Side-chain recognition between a minibinder and a DUF4440 protein

The target is a DUF4440 domain-containing protein from Actinomycetes: MDTETGTRTHAADLEAIRAVVATVERSQQRKDPDAFLALFRPDAVWTTAHGKVLIGLDAISAFTRTVLPAADWSGQVTYEVAHVLFIRPDVAAVKIRQRYLAPDEESEGAPLYVMSRDDDGRWLLTAGQNTEVVES

The starting design is a minibinder of 64 residues: MSRKEQRKYIREEIKKRLFRNLDDLDDEEVYEEIVREVKEEFGGVEIDFIIEIYKQVLAEFFRA

In silico complex, binder last:
Amino acid sequence: MDTETGTRTHAADLEAIRAVVATVERSQQRKDPDAFLALFRPDAVWTTAHGKVLIGLDAISAFTRTVLPAADWSGQVTYEVAHVLFIRPDVAAVKIRQRYLAPDEESEGAPLYVMSRDDDGRWLLTAGQNTEVVES
Amino acid sequence: MSRKEQRKYIREEIKKRLFRNLDDLDDEEVYEEIVREVKEEFGGVEIDFIIEIYKQVLAEFFRA
């Protein structure tokens, strides 16, 4: 097995995956629903940290356009890719450490995203589930 | 009760009420009811502080 060739293949996909996660972070900081929603497959399935289940991009869009403008991101939110497991060359499970830090408040989430690469080479959010980290 | 303790308890009360209303996070009547109920429970706290915390909790419920 050619380790250098395999490393280059993973390196390009890892860069693309990290860019998608960075866009998730940036779109929330900017309250930009169009940027966030552009990352999804039309048939994506999504569940928030507190159990709101959203099936399909229409449901994700309605929720996003409702809640994102009303929220306050006065603290710093960050999304760090902690691990990428390639299930197939074009399908990855992506473990994220999500943090929110403000002077009087901090919280942490542990999202799992399933991402897939489409025929145009774009990595898209295919499934996502967050879990709130409590008392850690 | 310190300001940090007030924030913690107000945050908890808002989260409980939002959790029971996950399908109605954009409903103005739900917002007004939650803020009113929390203000009644924490009568010595200014309403703008409660509203600030409410919006921050919404951000938490959105983050995935």

The binder meets the target mainly through its third helix and its tail. Its Phe62 occupies a largely hydrophobic pocket that includes target Phe36, Phe63, Val67 and Leu68, while its last two residues reach the target's strands. The first helix offers basic side chains to target Asp104, Glu105 and Glu132, and the loop after it lies along target Lys52, Thr66 and Val67.

All structures and outcomes here come from computer prediction, and none has been checked by experiment. Each round makes one mutation in the best design so far and is judged against that design.

Round 1. The binder receives leucine in place of Arg63, a tail residue that lies against target Val77, Gln98 and Tyr100 and hydrogen-bonds to Ser107. Predicted binding is about the same, so arginine stays. Leucine loses the Ser107 bond but touches target Trp73 and Gln98, and the backbone bond to target Asn130 survives. Nonpolar contact may make up for what the arginine supplied.

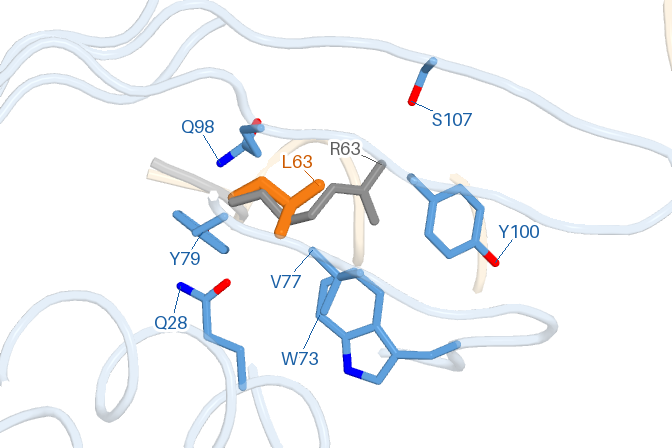
Leucine (orange) in place of Arg63 (gray), with target residues in blue, including Trp73, Gln98, Tyr100 and Ser107. Each close-up shows one of several predicted models, with close polar atoms joined by dashes; the discussion ignores those that don't recur across predictions.

Round 2. Threonine goes in place of Asp26, a loop residue resting on target Thr66. The design is predicted to bind about as well as before, and the mutation is set aside. Threonine touches target Val67 as well as Thr66, which suggests that neither the negative charge nor a little extra contact matters much here.

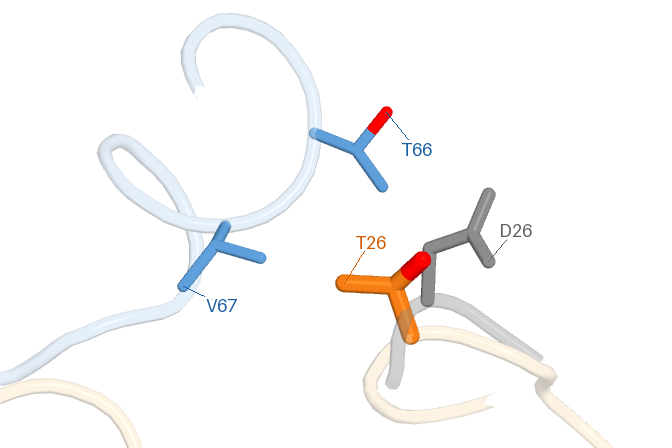
Threonine in place of Asp26, beside target Thr66 and Val67.

Round 3. The first helix takes glutamine in place of Arg11, which leans on target Glu105 and forms a salt bridge with it. There is little change in predicted binding, and arginine remains. Glutamine hydrogen-bonds to the same glutamate, so a neutral partner appears to serve as well as a charged one.

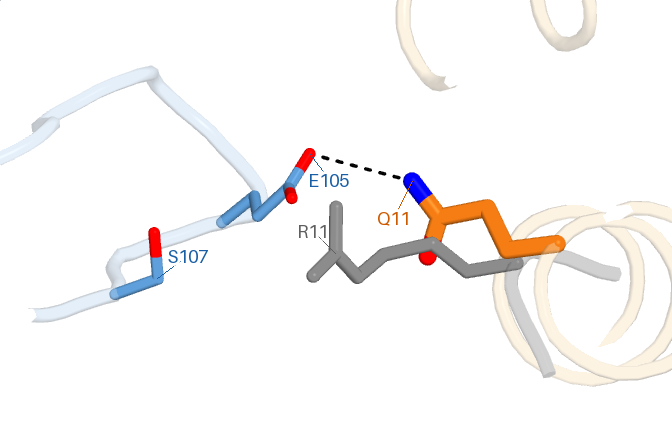
Glutamine in place of Arg11, with target Glu105 and Ser107.

Round 4. Methionine is tried in place of Arg11, the salt-bridge partner of target Glu105. Predicted binding holds level, and the starting design stands. Methionine only grazes the glutamate. This salt bridge therefore seems dispensable, perhaps because water competes well for both charges.

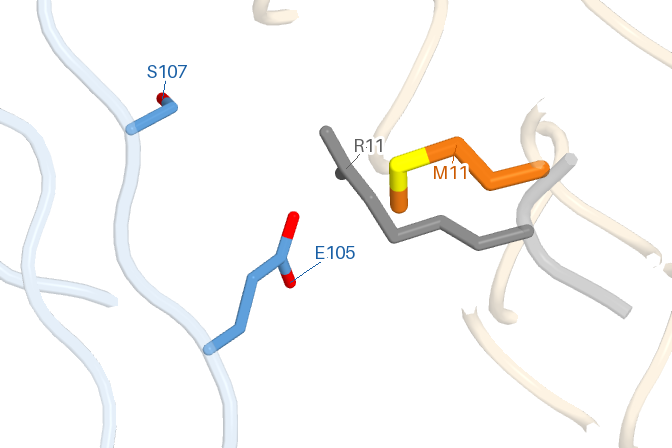
Methionine in place of Arg11, with target Glu105 and Ser107.

Round 5. The third helix receives asparagine in place of Glu60, whose negative charge sits near those of target Glu105 and Glu132. The variant is predicted to bind no better and no worse, and is not kept. Asparagine removes the like-charge pairing and hydrogen-bonds to target Ser107, so the original repulsion is probably mild.

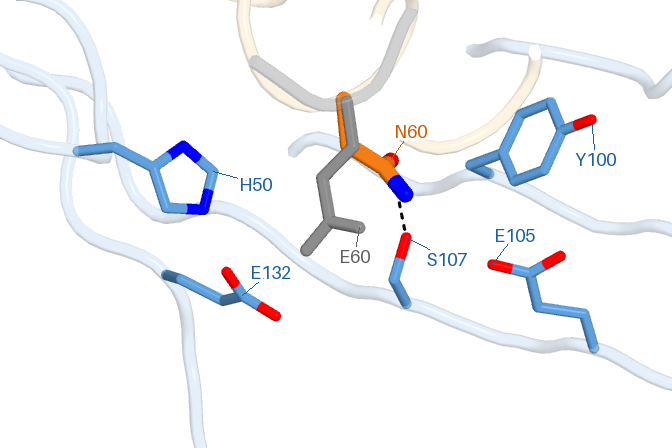
Asparagine in place of Glu60, near target Glu105, Ser107 and Glu132.

Round 6. Lysine in place of Glu60 reverses the charge that faces target Glu105 and Glu132. Expected binding is essentially unchanged, and glutamate stays. Lysine does form salt bridges with both target residues, but the cost of ordering and partly dehydrating a flexible side chain may cancel the gain.

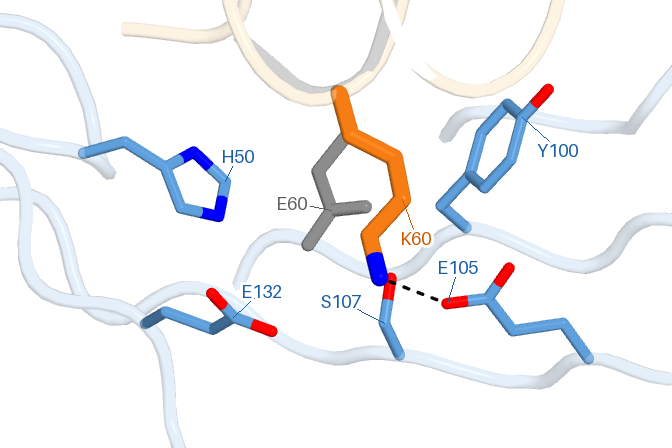
Lysine in place of Glu60, near target His50, Glu105 and Glu132.

Round 7. The loop takes asparagine in place of Asp26, next to target Thr66. This design is predicted to bind much like the starting one, which remains the best design so far. The amide keeps the contact with that threonine and adds a hydrogen bond, which may simply replace one made with water.

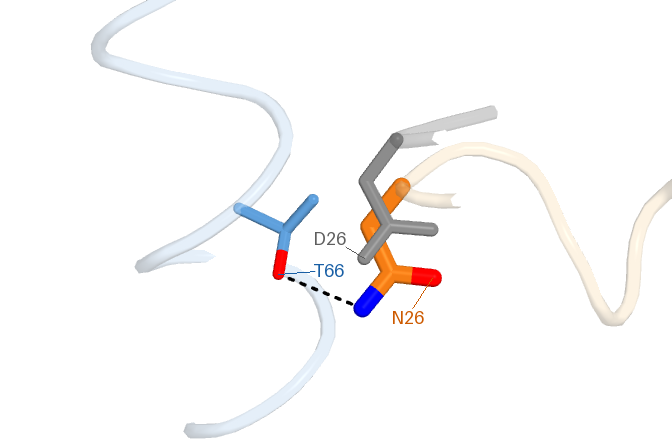
Asparagine in place of Asp26, beside target Thr66.

Round 8. Glycine goes in place of Ala64, the binder's terminal residue, which touches target Trp46 and bonds through its backbone to target Tyr79 and Tyr113. The design is predicted to bind better, and Gly64 is carried forward. The tryptophan contact disappears, and the backbone now bonds to target Gln98 and Tyr113. Without the methyl group, the chain end can plausibly settle more comfortably among these polar groups.

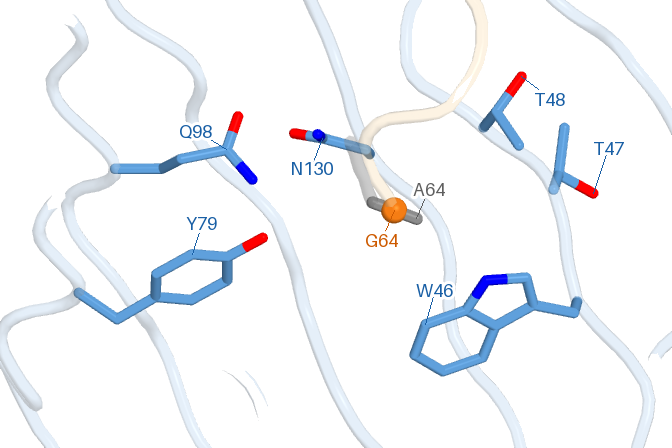
Glycine in place of Ala64, among target Trp46, Tyr79, Gln98 and Asn130.

Round 9. The third helix receives tyrosine in place of Phe62, whose ring is surrounded by target Gln28, Phe36, Phe63, Thr64, Val67, Leu68 and Trp73. Predicted binding hardly moves, so phenylalanine is retained. Tyrosine keeps most of these neighbours, loses target Phe36 and hydrogen-bonds to target Thr64. That bond may just repay the cost of burying a hydroxyl group.

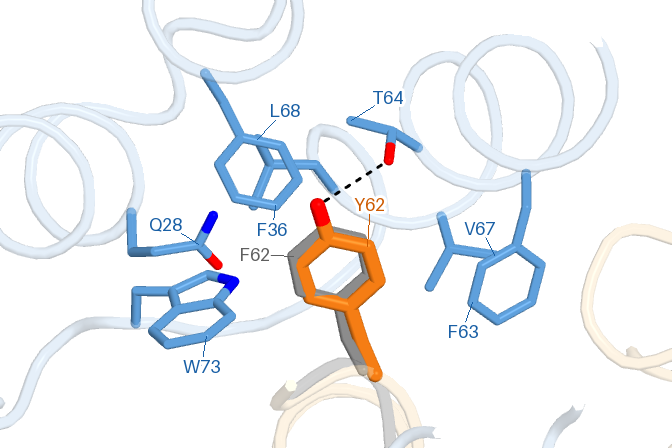
Tyrosine in place of Phe62, among target Phe36, Phe63, Thr64, Val67 and Leu68.

Round 10. Histidine is tried in place of Gln56, a third-helix residue that touches target Asp72 and hydrogen-bonds to target Ser74. The result is predicted to bind better, and His56 joins Gly64 in the best design so far. Histidine lies against target Trp73 and hydrogen-bonds to target Glu105, although binder Phe62 loses its own contact with Trp73. A ring that also makes polar bonds seems suited to this mixed aromatic and acidic patch.

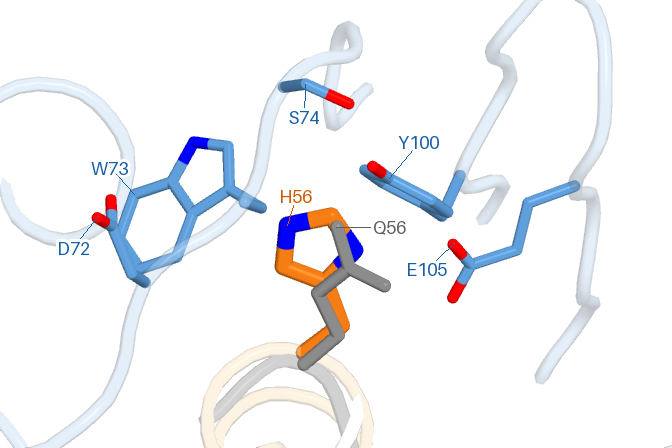
Histidine in place of Gln56, with target Asp72, Trp73, Ser74 and Glu105.

Round 11. The first helix takes tyrosine in place of Arg7, which at this stage forms salt bridges with target Asp104 and Glu105. The variant is predicted to bind worse and is dropped. Tyrosine touches and hydrogen-bonds to target Glu105 but no longer engages Asp104. A neutral ring is probably a poor substitute for a positive charge between neighbouring acids.

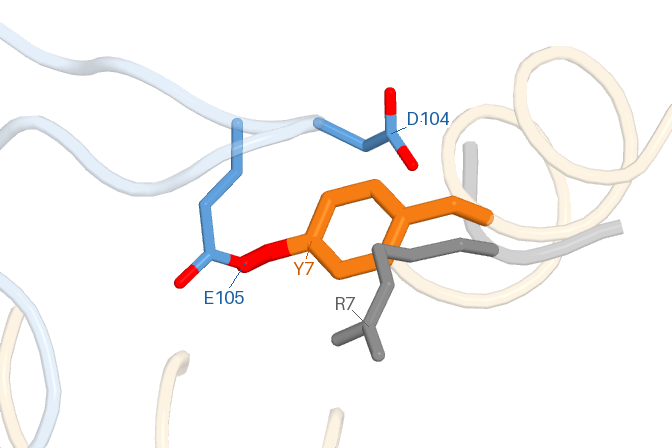
Tyrosine in place of Arg7, facing target Asp104 and Glu105.

Round 12. Arginine goes in place of Lys55, a third-helix residue that rests on target Asp72 and shares a backbone hydrogen bond with it. Although the charge is conserved, the design is predicted to bind worse, and lysine stays. Arginine preserves those contacts and bonds to the backbone of target Ala70, but it also comes close to target Lys31. Repulsion between the positive charges may outweigh the added bond.

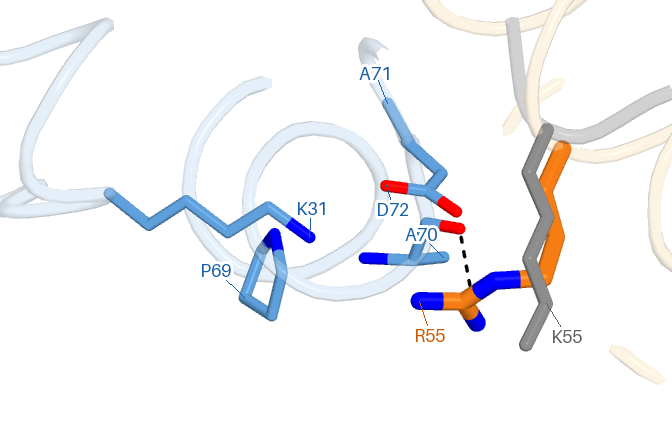
Arginine in place of Lys55, with target Lys31, Ala70 and Asp72.

Round 13. Aspartate in place of Glu60 shortens the acidic side chain near target Glu132. This variant is predicted to bind worse, so it is discarded. Aspartate hydrogen-bonds to target Ser107, as asparagine does without penalty in the earlier design of round 5, and contacts shift around binder Arg7, His56 and Arg63. The contacts do not clearly explain the loss.

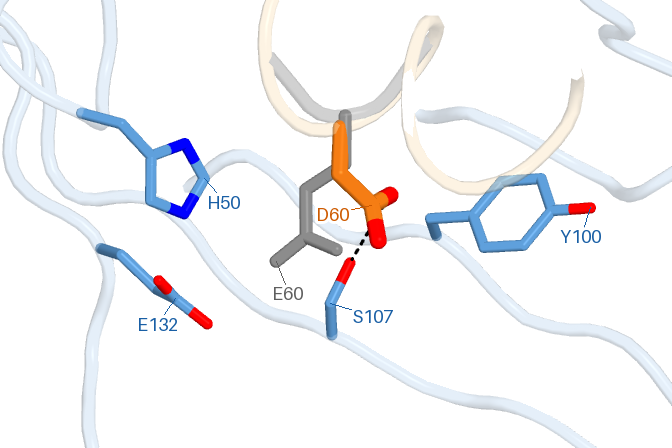
Aspartate in place of Glu60, near target His50, Tyr100, Ser107 and Glu132.

Round 14. The loop receives aspartate in place of Leu22, which covers target His50 and Gly51 and makes a backbone hydrogen bond to target Lys52. The binder is predicted to bind worse for it, and leucine is kept. Aspartate scarcely reaches the target, and binder Leu58, Phe61 and Phe62 also lose contacts. The leucine's nonpolar bulk may help seat both the loop and the third helix.

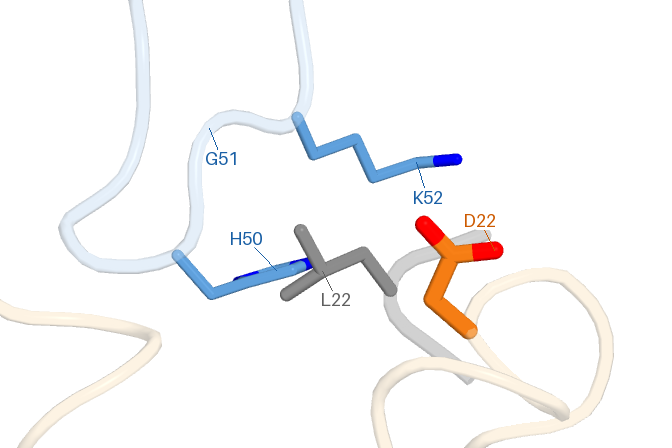
Aspartate in place of Leu22, beside target His50, Gly51 and Lys52.

Round 15. Asparagine is tried in place of Phe61, a third-helix residue that lies against target His50 and bonds through its backbone to target Thr48. The design is predicted to bind far worse, and phenylalanine remains. Asparagine still touches the histidine, and it hydrogen-bonds to target Thr48 and to the backbone of Ala49 and His50. These polar bonds apparently cannot replace the broad, water-excluding face of the ring.

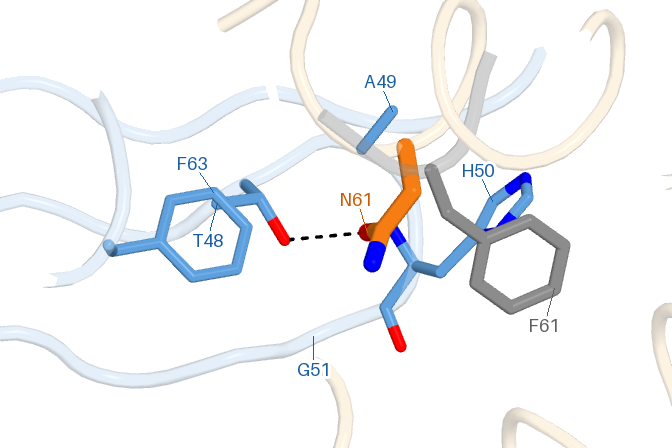
Asparagine in place of Phe61, with target Thr48, Ala49, His50 and Phe63.

Round 16. Leucine goes in place of Asp26, the loop's contact with target Thr66. The variant is predicted to bind worse and is not adopted. Leucine reaches target Ala70 as well as Thr66, but binder Leu58 loses touch with target Val67. Since threonine and asparagine are tolerated in earlier rounds, a larger, wholly nonpolar side chain may disturb the neighbouring fit.

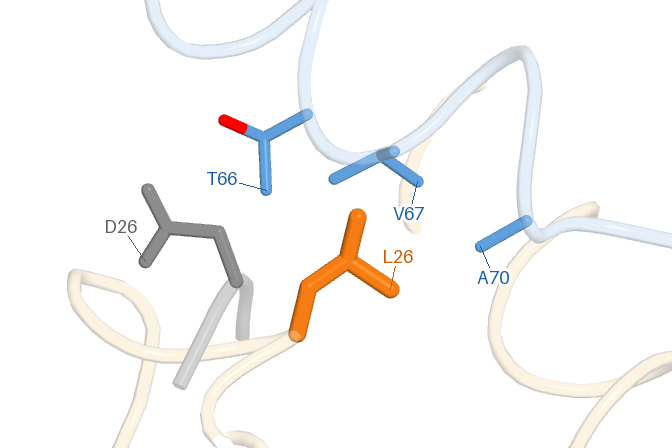
Leucine in place of Asp26, beside target Thr66, Val67 and Ala70.

Round 17. The binder takes methionine in place of Phe62, whose ring now contacts target Gln28, Phe36, Phe63, Thr64, Val67 and Leu68. It is predicted to bind worse, so the ring stays. Methionine gains target Trp73 but gives up Gln28, Phe36 and Thr64. A slim, flexible chain probably fills the pocket less completely than an aromatic ring.

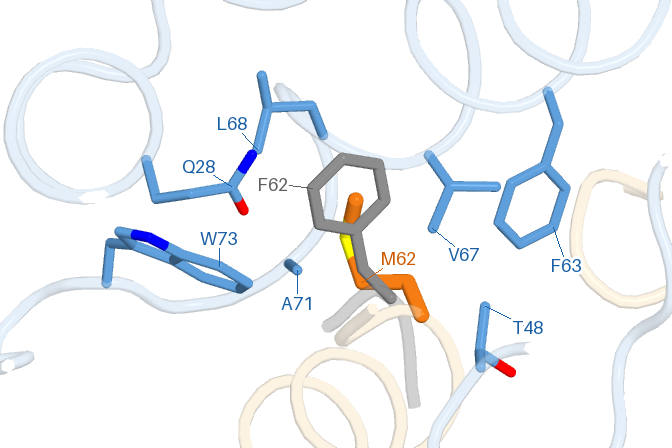
Methionine in place of Phe62, among target Phe63, Val67, Leu68 and Trp73.

Round 18. The third helix receives glycine in place of Ala59, which touches target Trp73. The design is predicted to bind better, and Gly59 is carried forward. Glycine itself only brushes target Ala71, but binder His56 shifts from target Trp73 to Asp72 and Tyr100, hydrogen-bonding to the tyrosine. Glycine usually destabilizes a helix, so the gain may come from the room it gives its neighbours.

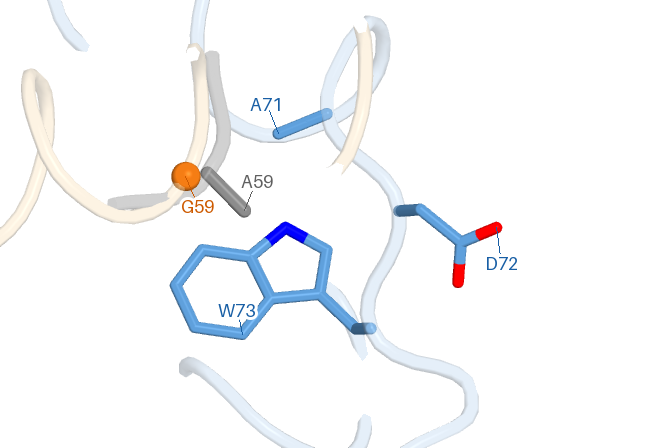
Glycine in place of Ala59, with target Ala71, Asp72 and Trp73.

Round 19. Tryptophan goes in place of Phe62, in the pocket around target Phe63, Val67 and Leu68. Predicted binding is about equal, and phenylalanine is retained. The larger ring reaches target Phe36 and hydrogen-bonds to target Thr64, while losing Trp73. Taken with tyrosine and methionine, this suggests that the pocket prefers an aromatic ring but allows some variation in its size.

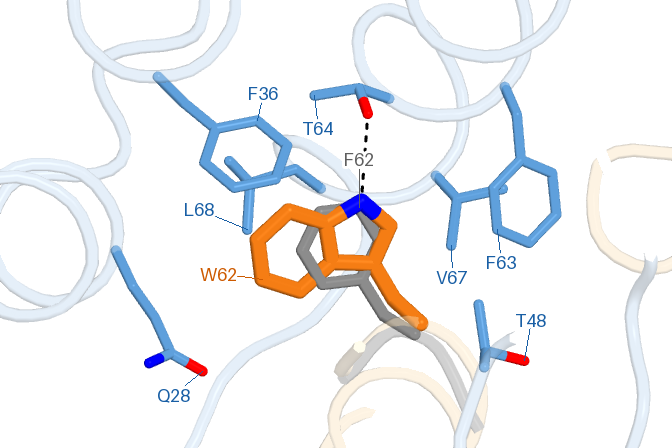
Tryptophan in place of Phe62, among target Gln28, Phe36, Phe63, Thr64 and Leu68.

The best design overall has histidine in place of Gln56, glycine in place of Ala59 and glycine in place of Ala64. It is predicted to bind far better than the starting design, and its interface is modelled with confidence.

Its sequence is: MSRKEQRKYIREEIKKRLFRNLDDLDDEEVYEEIVREVKEEFGGVEIDFIIEIYKHVLGEFFRG

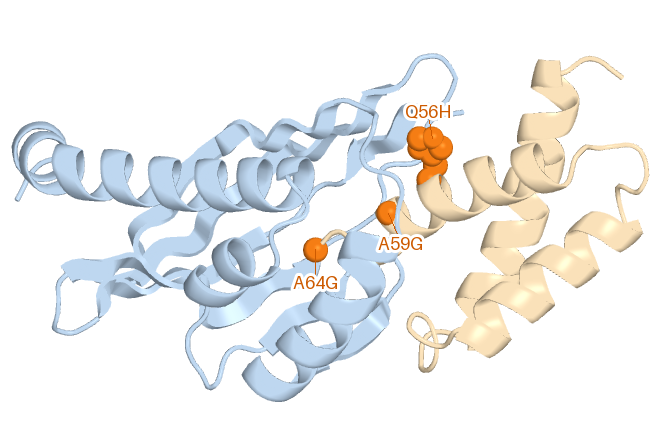
The final complex, with the target in pale blue, the binder in pale orange and the side chains that differ from the start as orange spheres.

For this target, the predictions favor a binder anchored by nonpolar side chains: an aromatic ring at position 62 in the hydrophobic pocket, Phe61 against target His50, and Leu22 beside target Gly51. Around these anchors they favor histidine at 56, where acidic and aromatic target residues meet, and glycine at 59 and 64, where less bulk seems to let the helix and tail settle. They also prefer arginine to tyrosine at 7, facing target Asp104 and Glu105, and a small polar residue at 26.

Binder positions 11 and 63 tolerate the replacements tried, and position 60 accepts asparagine or lysine, so an added salt bridge or hydrogen bond is no guarantee of better predicted binding. The changes to avoid, as modelled, are small polar residues at 22 and especially 61, methionine at 62, leucine at 26, aspartate at 60, and arginine at 55, which brings its charge close to target Lys31.